A leucine on one of the target's helices lay at the heart of this site, with four binder side chains gathered around it. The target was a DUF2267 domain-containing protein from Alphaproteobacteria, possibly just one domain of it, and the binder was a 117-residue nanobody. All structures and binding effects described here came from prediction, and none was measured.

Target sequence: MRQDSRMQELIDRIVTASGLSPEKAEKGLGIMLNLIQTQGNQNKVQELFDKLPGAAELARAQGGDGAGKGGGGLLGMLAGGMMGGPLAAISKLSAAGLSMDQIKALGTTTLDYAKEKAGAPLVKEVAGSIPGLSGYV

Starting nanobody: QVQLQESGGGLVEAGGSLRLSCLGSGLVSSLYDMGWFRQAPGKEREFVASIHLSGGSTNYADSVKGRFTISRDNAKNTVYLQMSSLKPEDTAVYYCAGLKYDLGLVWGQGTQVTVSS

Backbone model:
């Protein structure tokens, strides 16, 4: 009986596709999900995340373990966790040690998984509304 | 190949203003976003501002919101950072950055901004 299955399948697929350590794959996934959560059409993003249990939690945790001194919730998001768009997100991924090829593998794997769980039309609507992701759908 | 070239850096007194420019050349049609990062001595490079090149939407770091404005002149392939109400903590090397549709990052060489008190 699995206790941790909500996003673990996707993390495992990212590790396989990218060669990232599990820790970097989880962090990279969180940064990408945060980009989707903050930059996409909110009604469509919510519909997508309803079909991806655990995704919203990882998106909120993208700034690391949330050990940011009690400011990991709304205040942490307001302090800049939400304020960067695709340029900042890709820069964060690069600074975390992901190569361009690993970032592409992360993005492709995440969107393919989302299509399996939520259907390609919804994913295309969400990714098409997000700068930097529209070319991957 | 896309190249980015910053200009406009310099020494300015606290409370003053400065305008940075970033000229894109080469395959500028490959760029999706452009923006600015900065790096103070001994610190990590941090995001300042970005602009989406087709739609014009902007993003700002909280530390500069209300004081800095990013804009673009499409005809000149140039992005500007208008900095106002400058503080000594804004002292840094400012880098222009571009995000390509293939997710590649392009960086300029940087321009020094020094804000004296």
């Amino acid at each position: 009986m699995r206790q941790d299955s909500r996003m673990q399948e996707l993390i495992d697929r990212i590790v396989t596709a990218s060669g990232l350590s599990p820790e970097k794959a989880e962090k990279g996934l969180g940064i990408m999900l945060n980009l989707i959560q903050t930059q996409g059409n909110q009604n469509k993003v919510q519909e997508l995340f309803d079909k991806l249990p655990g995704a919203a939690e990882l998106a909120r945790a993208q700034g690391g373990d949330g050990a940011g001194k009690g400011g990991g919730g709304l205040l942490g998001m307001l302090a800049g966790g939400m304020m960067g768009g695709p340029l900042a997100a890709i820069s964060k991924l690069s600074a975390a040690g992901l190569s361009m090829d690993q970032i592409k593998a992360l993005g492709t794997t995440t969107l393919d998984y989302a299509k399996e769980k939520a259907g390609a039309p919804l994913v295309k609507e969400v990714a098409g509304s997000i700068p930097g992701l529209s070319g991957y759908v | 190949q896309v190249q980015l070239q910053e200009s406009g850096g310099g020494l300015v007194e606290a409370g003053g203003s400065l305008r940075l420019s970033c000229l894109g050349s080469g395959l500028v049609s490959s760029l999706y976003d452009m923006g600015w990062f900065r790096q103070a001595p001994g610190k990590e490079r941090e995001f300042v501002a970005s602009i989406h090149l087709s739609g014009g939407s902007t993003n700002y770091a909280d530390s500069v919101k209300g004081r800095f404005t990013i804009s673009r002149d499409n005809a000149k392939n140039t992005v500007y950072l208008q900095m106002s109400s400058l503080k000594p903590e804004d002292t840094a090397v400012y880098y222009c950055a571009g995000l390509k549709y293939d997710l590649g990052l392009v960086w300029g060489q940087g321009t020094q901004v020094t804000v004296s008190s």

Residues are numbered sequentially along each chain, not by an antibody scheme. At the start, the nanobody's Phe37, Ser50, Ala97 and Leu99 surrounded that target leucine, Leu87. In the binder's third variable loop, CDR3, Leu99, Leu103 and Leu105 all met the target's Ile90, while Tyr32 in CDR1 rested on a target loop at Pro131 and Gly132. Each design was made from the best one so far, called the baseline, and compared with it.

## Design 1: position 104

With glycine 104 changed to lysine, predicted affinity was far lower than that of the starting baseline. This CDR3 glycine had only grazed the target's Met100, and the variant could not be placed on the target with confidence. A long, charged side chain may have been hard to accommodate beside that nonpolar residue.

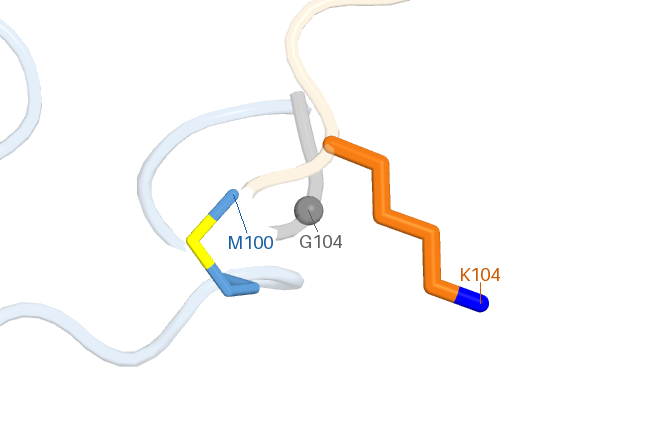
Glycine 104 to lysine near the target's Met100, with the old side chain gray, the new one orange and target residues blue, as in all the close-ups. Dashes in these pictures mark polar contacts in a single prediction; the discussion ignores those that don't recur across predictions.

## Design 2: position 102

Modelled binding after aspartate 102 to tyrosine was greatly reduced. The aspartate, in CDR3, had lightly brushed the target's Met100, Lys104 and Tyr136. No reliable binding arrangement emerged with tyrosine, perhaps because the ring was too bulky or because a negative charge near the target's Lys104 had been useful.

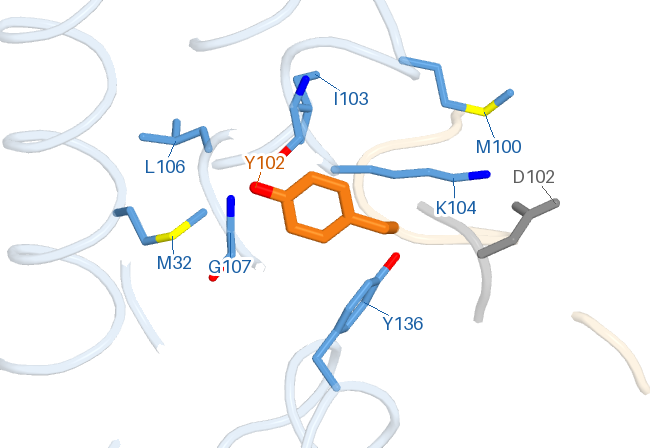
Aspartate 102 to tyrosine, overlaid on the earlier design's pose, with target residues including Met100, Lys104 and Tyr136.

## Design 3: position 103

What leucine 103 to isoleucine did, in the prediction, was weaken binding sharply. The binder's leucine had lain against the target's Ile90 and Tyr136, whereas the variant's position was uncertain. Isoleucine is the same size and similarly hydrophobic, but it branches closer to the backbone, so shape probably mattered here.

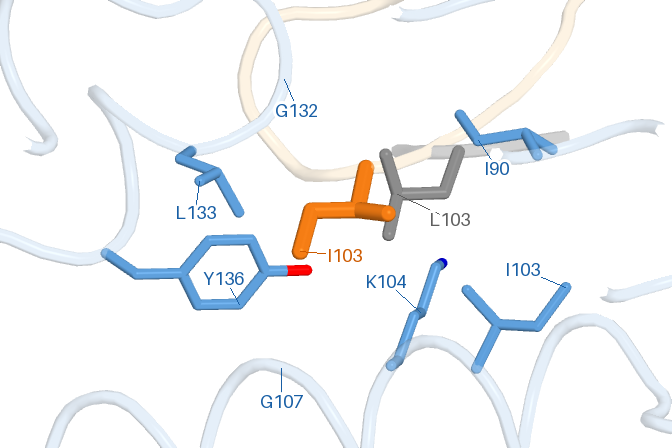
Leucine 103 to isoleucine among target residues including Ile90, Ile103 and Tyr136.

## Design 4: positions 35 and 105

Glycine 35 to asparagine, together with leucine 105 to phenylalanine, was classed as strongly affinity-reducing by the computation. The binder's Gly35 in CDR1 had just reached the target's Leu87, and its Leu105 had pressed on Ile90. The variant gave no dependable model of the complex. Both edits added bulk near the same helix, and either could have been responsible.

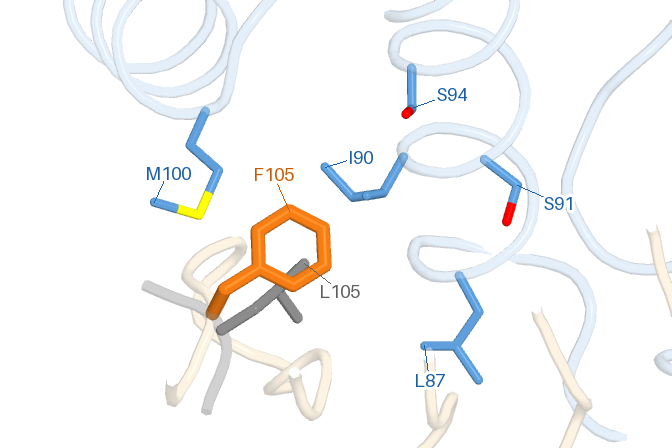
Leucine 105 to phenylalanine beside target residues including Leu87, Ile90 and Ser91.

## Design 5: positions 33 and 104

When aspartate 33 to tyrosine and glycine 104 to serine were made together, predicted binding went up. The CDR1 aspartate had made only glancing contact with the target's Pro86 and Leu87, but the tyrosine settled against both Pro86 and Pro131. Ser104, like the glycine before it, hardly met the target's Met100.

Elsewhere, the binder's His52 gained contact with the target's Pro131 as Tyr32 lost it, its Asn59 formed a hydrogen bond to Gln39, and its Leu105 reached Ser91. Aromatic rings pack well against prolines, which makes the tyrosine a plausible contributor, but neither edit was tested alone. Both were carried into the new baseline.

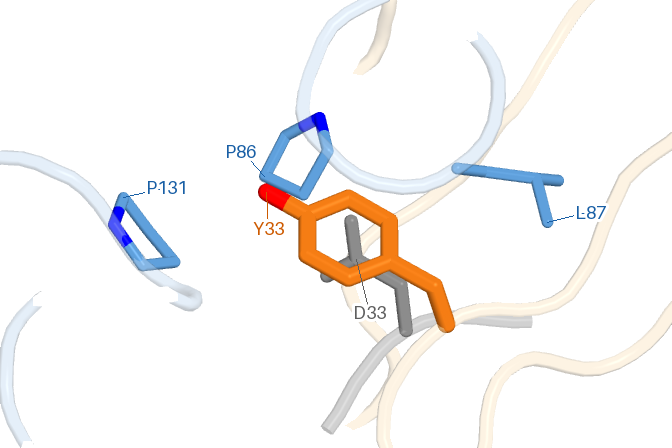
Aspartate 33 to tyrosine with the target's Pro86, Leu87 and Pro131.

## Design 6: position 32

Computed affinity after tyrosine 32 to methionine stood above that of the baseline. By this stage the binder's Tyr32 lay only on the target's Gly132, while methionine covered both Pro131 and Gly132. A flexible, nonpolar chain may have followed this loop more closely than a rigid ring. Met32 joined the baseline.

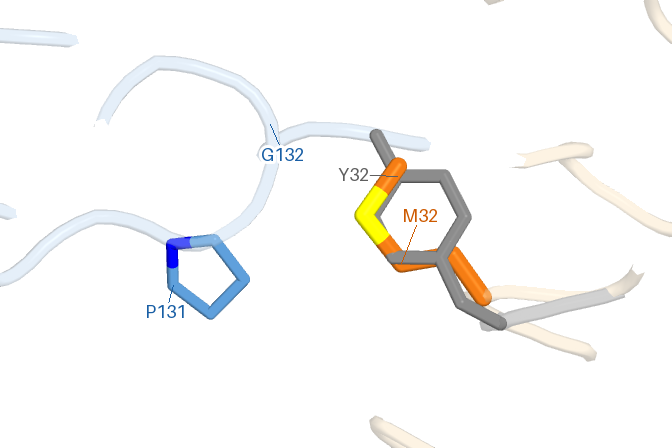
Tyrosine 32 to methionine beside the target's Pro131 and Gly132.

## Design 7: position 102

The aspartate 102 to leucine variant had much lower predicted affinity than the baseline. The binder's Asp102 now rested against the target's Met100, so a hydrophobic replacement might have seemed a natural match, yet its placement could not be trusted. Leucine is close to aspartate in shape, which suggested that the acidic group itself mattered, either to the target or to the conformation of CDR3.

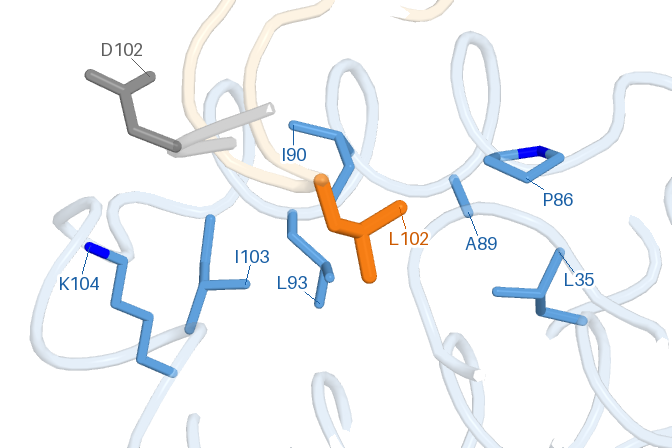
Aspartate 102 to leucine, superimposed on the earlier design's pose, with target residues including Pro86, Ile90, Ile103 and Lys104.

## Design 8: position 99

After leucine 99 to isoleucine, binding was expected to be far weaker. This CDR3 leucine had touched the target's Pro86, Leu87 and Ile90 at once, and the variant found no convincing pose. As at the binder's position 103, moving the branch point may have spoiled a close fit that hydrophobicity alone could not supply.

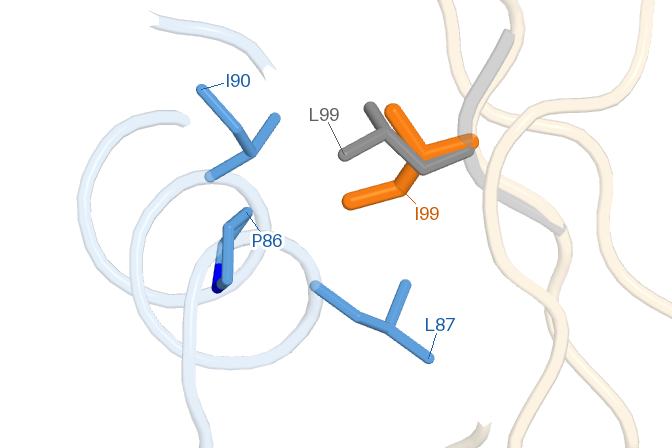
Leucine 99 to isoleucine, placed on the earlier design's pose, with the target's Pro86, Leu87 and Ile90.

## Design 9: positions 32 and 35

Together, methionine 32 to histidine and glycine 35 to arginine cut modelled binding severely. The binder's Met32 had covered the target's Pro131 and Gly132, and its Gly35 had sat at the margin of Leu87. The new complex was too uncertain to yield contacts. A large, charged arginine could have crowded Leu87, although its effect could not be separated from that of the histidine.

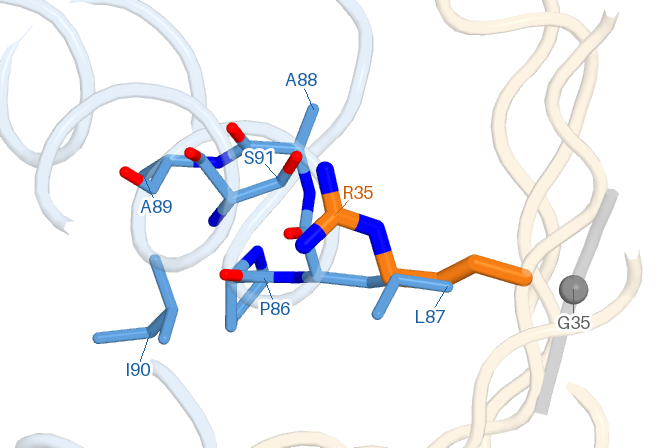
Glycine 35 to arginine, overlaid on the earlier design's pose, with the target's Pro86 through Ser91.

## Design 10: position 102

Aspartate 102 to arginine fell in the strongly affinity-reducing class, as predicted against the baseline. It replaced the acid lying on the target's Met100 with a long, positive side chain, and no credible pose resulted. Repulsion from the target's Lys104 was possible, but neutral tyrosine and leucine had also fared badly. Loss of the aspartate was the simpler explanation for all three.

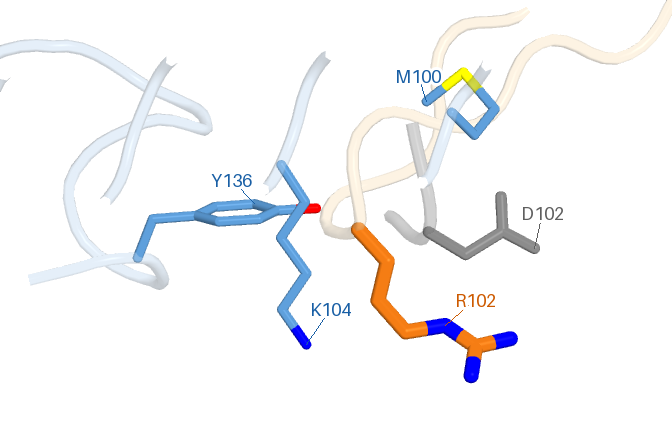
Aspartate 102 to arginine with the target's Met100, Lys104 and Tyr136.

## Design 11: position 105

On changing leucine 105 to histidine, computed binding went down a long way. The binder's leucine had contacted the target's Ile90 and Ser91, and histidine kept only Ile90. A flat, polar ring presumably suited this largely nonpolar helix face less well than leucine did.

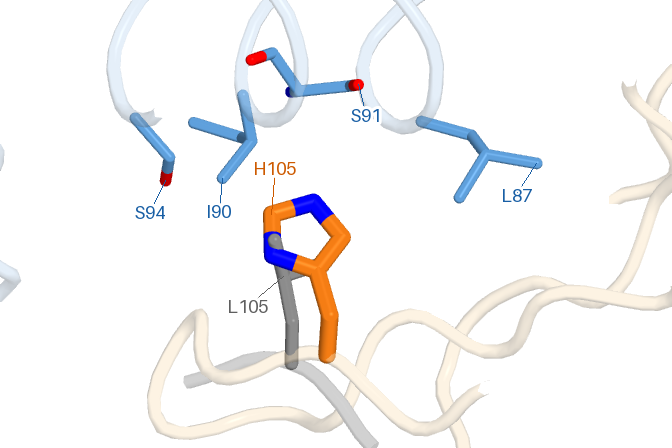
Leucine 105 to histidine beside the target's Leu87, Ile90, Ser91 and Ser94.

## Design 12: position 99

Predicted affinity after leucine 99 to alanine stood far below that of the baseline. Alanine still touched the target's Leu87 but no longer reached Pro86 or Ile90. The binder's Tyr33 picked up contact with Leu87, while its Asp102 lost the target's Met100. The short side chain probably left a gap in the middle of the interface that its neighbours could not fill.

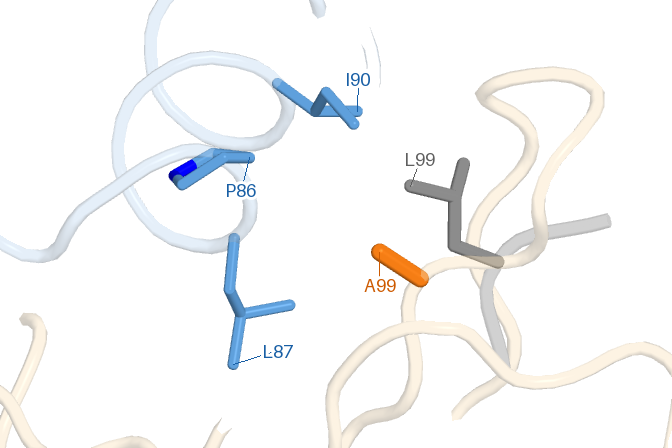
Leucine 99 to alanine with the target's Pro86, Leu87 and Ile90.

## Design 13: position 52

The histidine 52 to phenylalanine variant bound more strongly than the baseline in the prediction. This CDR2 histidine had rested on the target's Pro131 alone, and phenylalanine extended the contact to Gly132. The binder's Tyr33 gained a hydrogen bond to the backbone of Pro131, and the backbone of its Tyr101 gained one to the target's Tyr136, although Met32 let go of Pro131.

A nonpolar ring likely suited the proline and glycine surface better, and may have helped nearby residues settle. Phe52 was kept in the baseline.

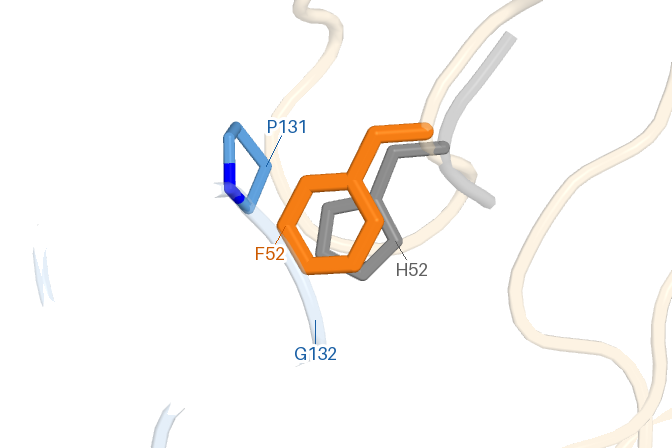
Histidine 52 to phenylalanine beside the target's Pro131 and Gly132.

## Design 14: positions 33 and 101

Modelled binding after tyrosine 33 to glutamate and tyrosine 101 to glycine was heavily reduced. The binder's Glu33 touched the target's Leu87 and hydrogen-bonded to its backbone, but gave up the tyrosine's packing on Pro86 and Pro131 and its bond to the Pro131 backbone. Gly101 made no consistent contact, so the backbone bond to the target's Tyr136 disappeared.

The binder's Phe52 gained Pro86 and lost Gly132, and its Ser50 lost both its contact with Leu87 and a hydrogen bond to the backbone of Gly84. One new hydrogen bond apparently could not offset these losses, and the share due to each edit remained unknown.

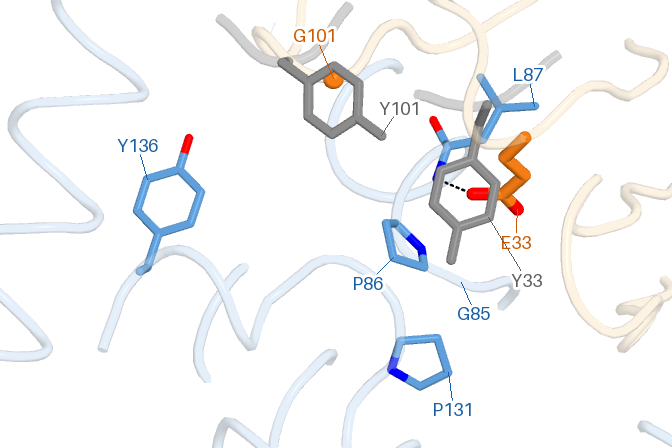
Tyrosine 33 to glutamate and tyrosine 101 to glycine, with target residues including Pro86, Leu87, Pro131 and Tyr136.

## Design 15: position 105

The expected effect of leucine 105 to valine was a large drop in binding. The binder's leucine had spanned the target's Ile90 and Ser91, while the valine variant had no well-defined place on the target. Valine is nonpolar but shorter, so together with the histidine result this suggested a need for both leucine's reach and its hydrophobic character.

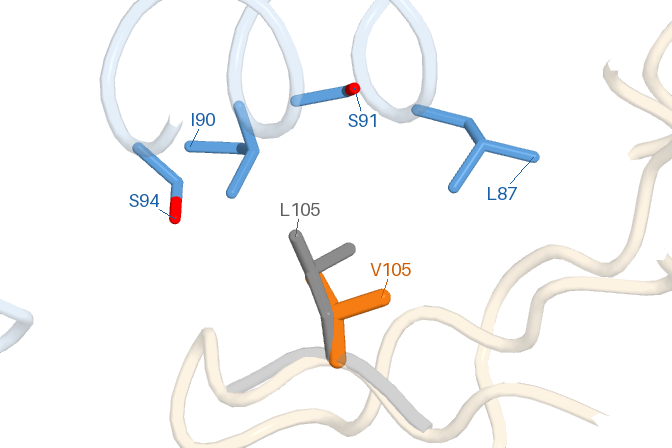
Leucine 105 to valine, superimposed on the earlier design's pose, with the target's Leu87, Ile90, Ser91 and Ser94.

## Design 16: position 99

The prediction classed leucine 99 to asparagine as markedly affinity-reducing. Asparagine roughly resembles leucine in outline but would bring a polar amide to the target's Pro86, Leu87 and Ile90, and the complex could not be modelled reliably. With isoleucine and alanine also disfavored, the position appeared sensitive to shape, size and polarity alike.

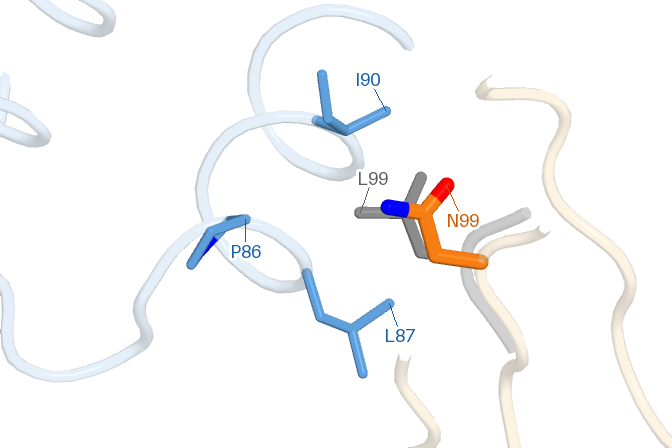
Leucine 99 to asparagine, placed on the earlier design's pose, with the target's Pro86, Leu87 and Ile90.

## Design 17: position 52

When phenylalanine 52 was changed to glutamate, predicted binding went down. Glutamate held on to the target's Pro131 but lost Gly132. The binder's Met32 regained Pro131, and the hydrogen bonds from Tyr33 and Tyr101 that had arrived with phenylalanine both vanished. This largely reversed the changes of design 13, supporting the inference that a nonpolar ring suited this spot better than a polar or charged group.

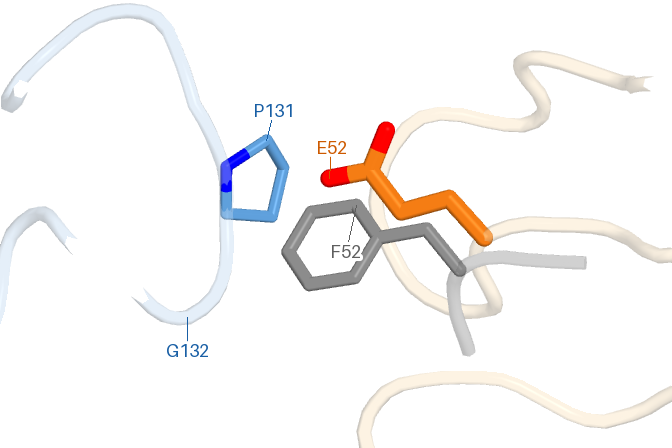
Phenylalanine 52 to glutamate beside the target's Pro131 and Gly132.

## The resulting nanobody

Design 13 was the best overall, with a confidently modelled interface and far better predicted binding than the start. It carried tyrosine 32 to methionine, aspartate 33 to tyrosine, histidine 52 to phenylalanine and glycine 104 to serine.

Final nanobody: QVQLQESGGGLVEAGGSLRLSCLGSGLVSSLMYMGWFRQAPGKEREFVASIFLSGGSTNYADSVKGRFTISRDNAKNTVYLQMSSLKPEDTAVYYCAGLKYDLSLVWGQGTQVTVSS

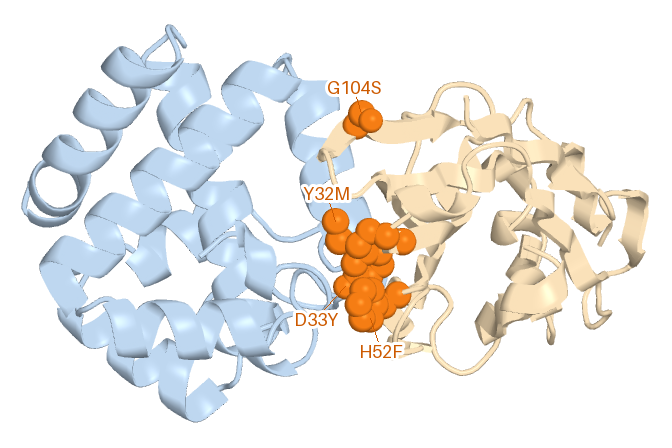
The whole final complex, with the target pale blue, the binder pale orange and the side chains that differ from the start shown as orange spheres.

## What this target wants from a binder

Against the target's helical patch of Pro86, Leu87, Ile90 and Ser91, the predictions favored keeping the binder's Leu99 and Leu105, along with Leu103, which finished against the target's Tyr136. Even conservative replacements were costly. The binder's Phe37, Phe47, Ser50, Asn59 and Ala97 supported the interface around this helix and the loop before it, but were never varied.

The gains came in designs that added aromatic or nonpolar side chains near the target's Pro131 loop. The predictions favored phenylalanine at binder position 52 and methionine at 32, which ended up on the target's Gly132 and Leu133. They also favored tyrosine at 33, bridging the two prolines, though it was introduced only alongside Ser104.

Near the target's Met100, the predictions favored retaining the binder's Asp102 and a small residue at 104. They argued against lysine at 104, glutamate at 52, and shorter, more polar or differently branched substitutes for the CDR3 leucines. Enlarging the binder's Gly35 and removing Tyr33 or Tyr101 also looked unfavorable, with less certainty because those edits came only in pairs.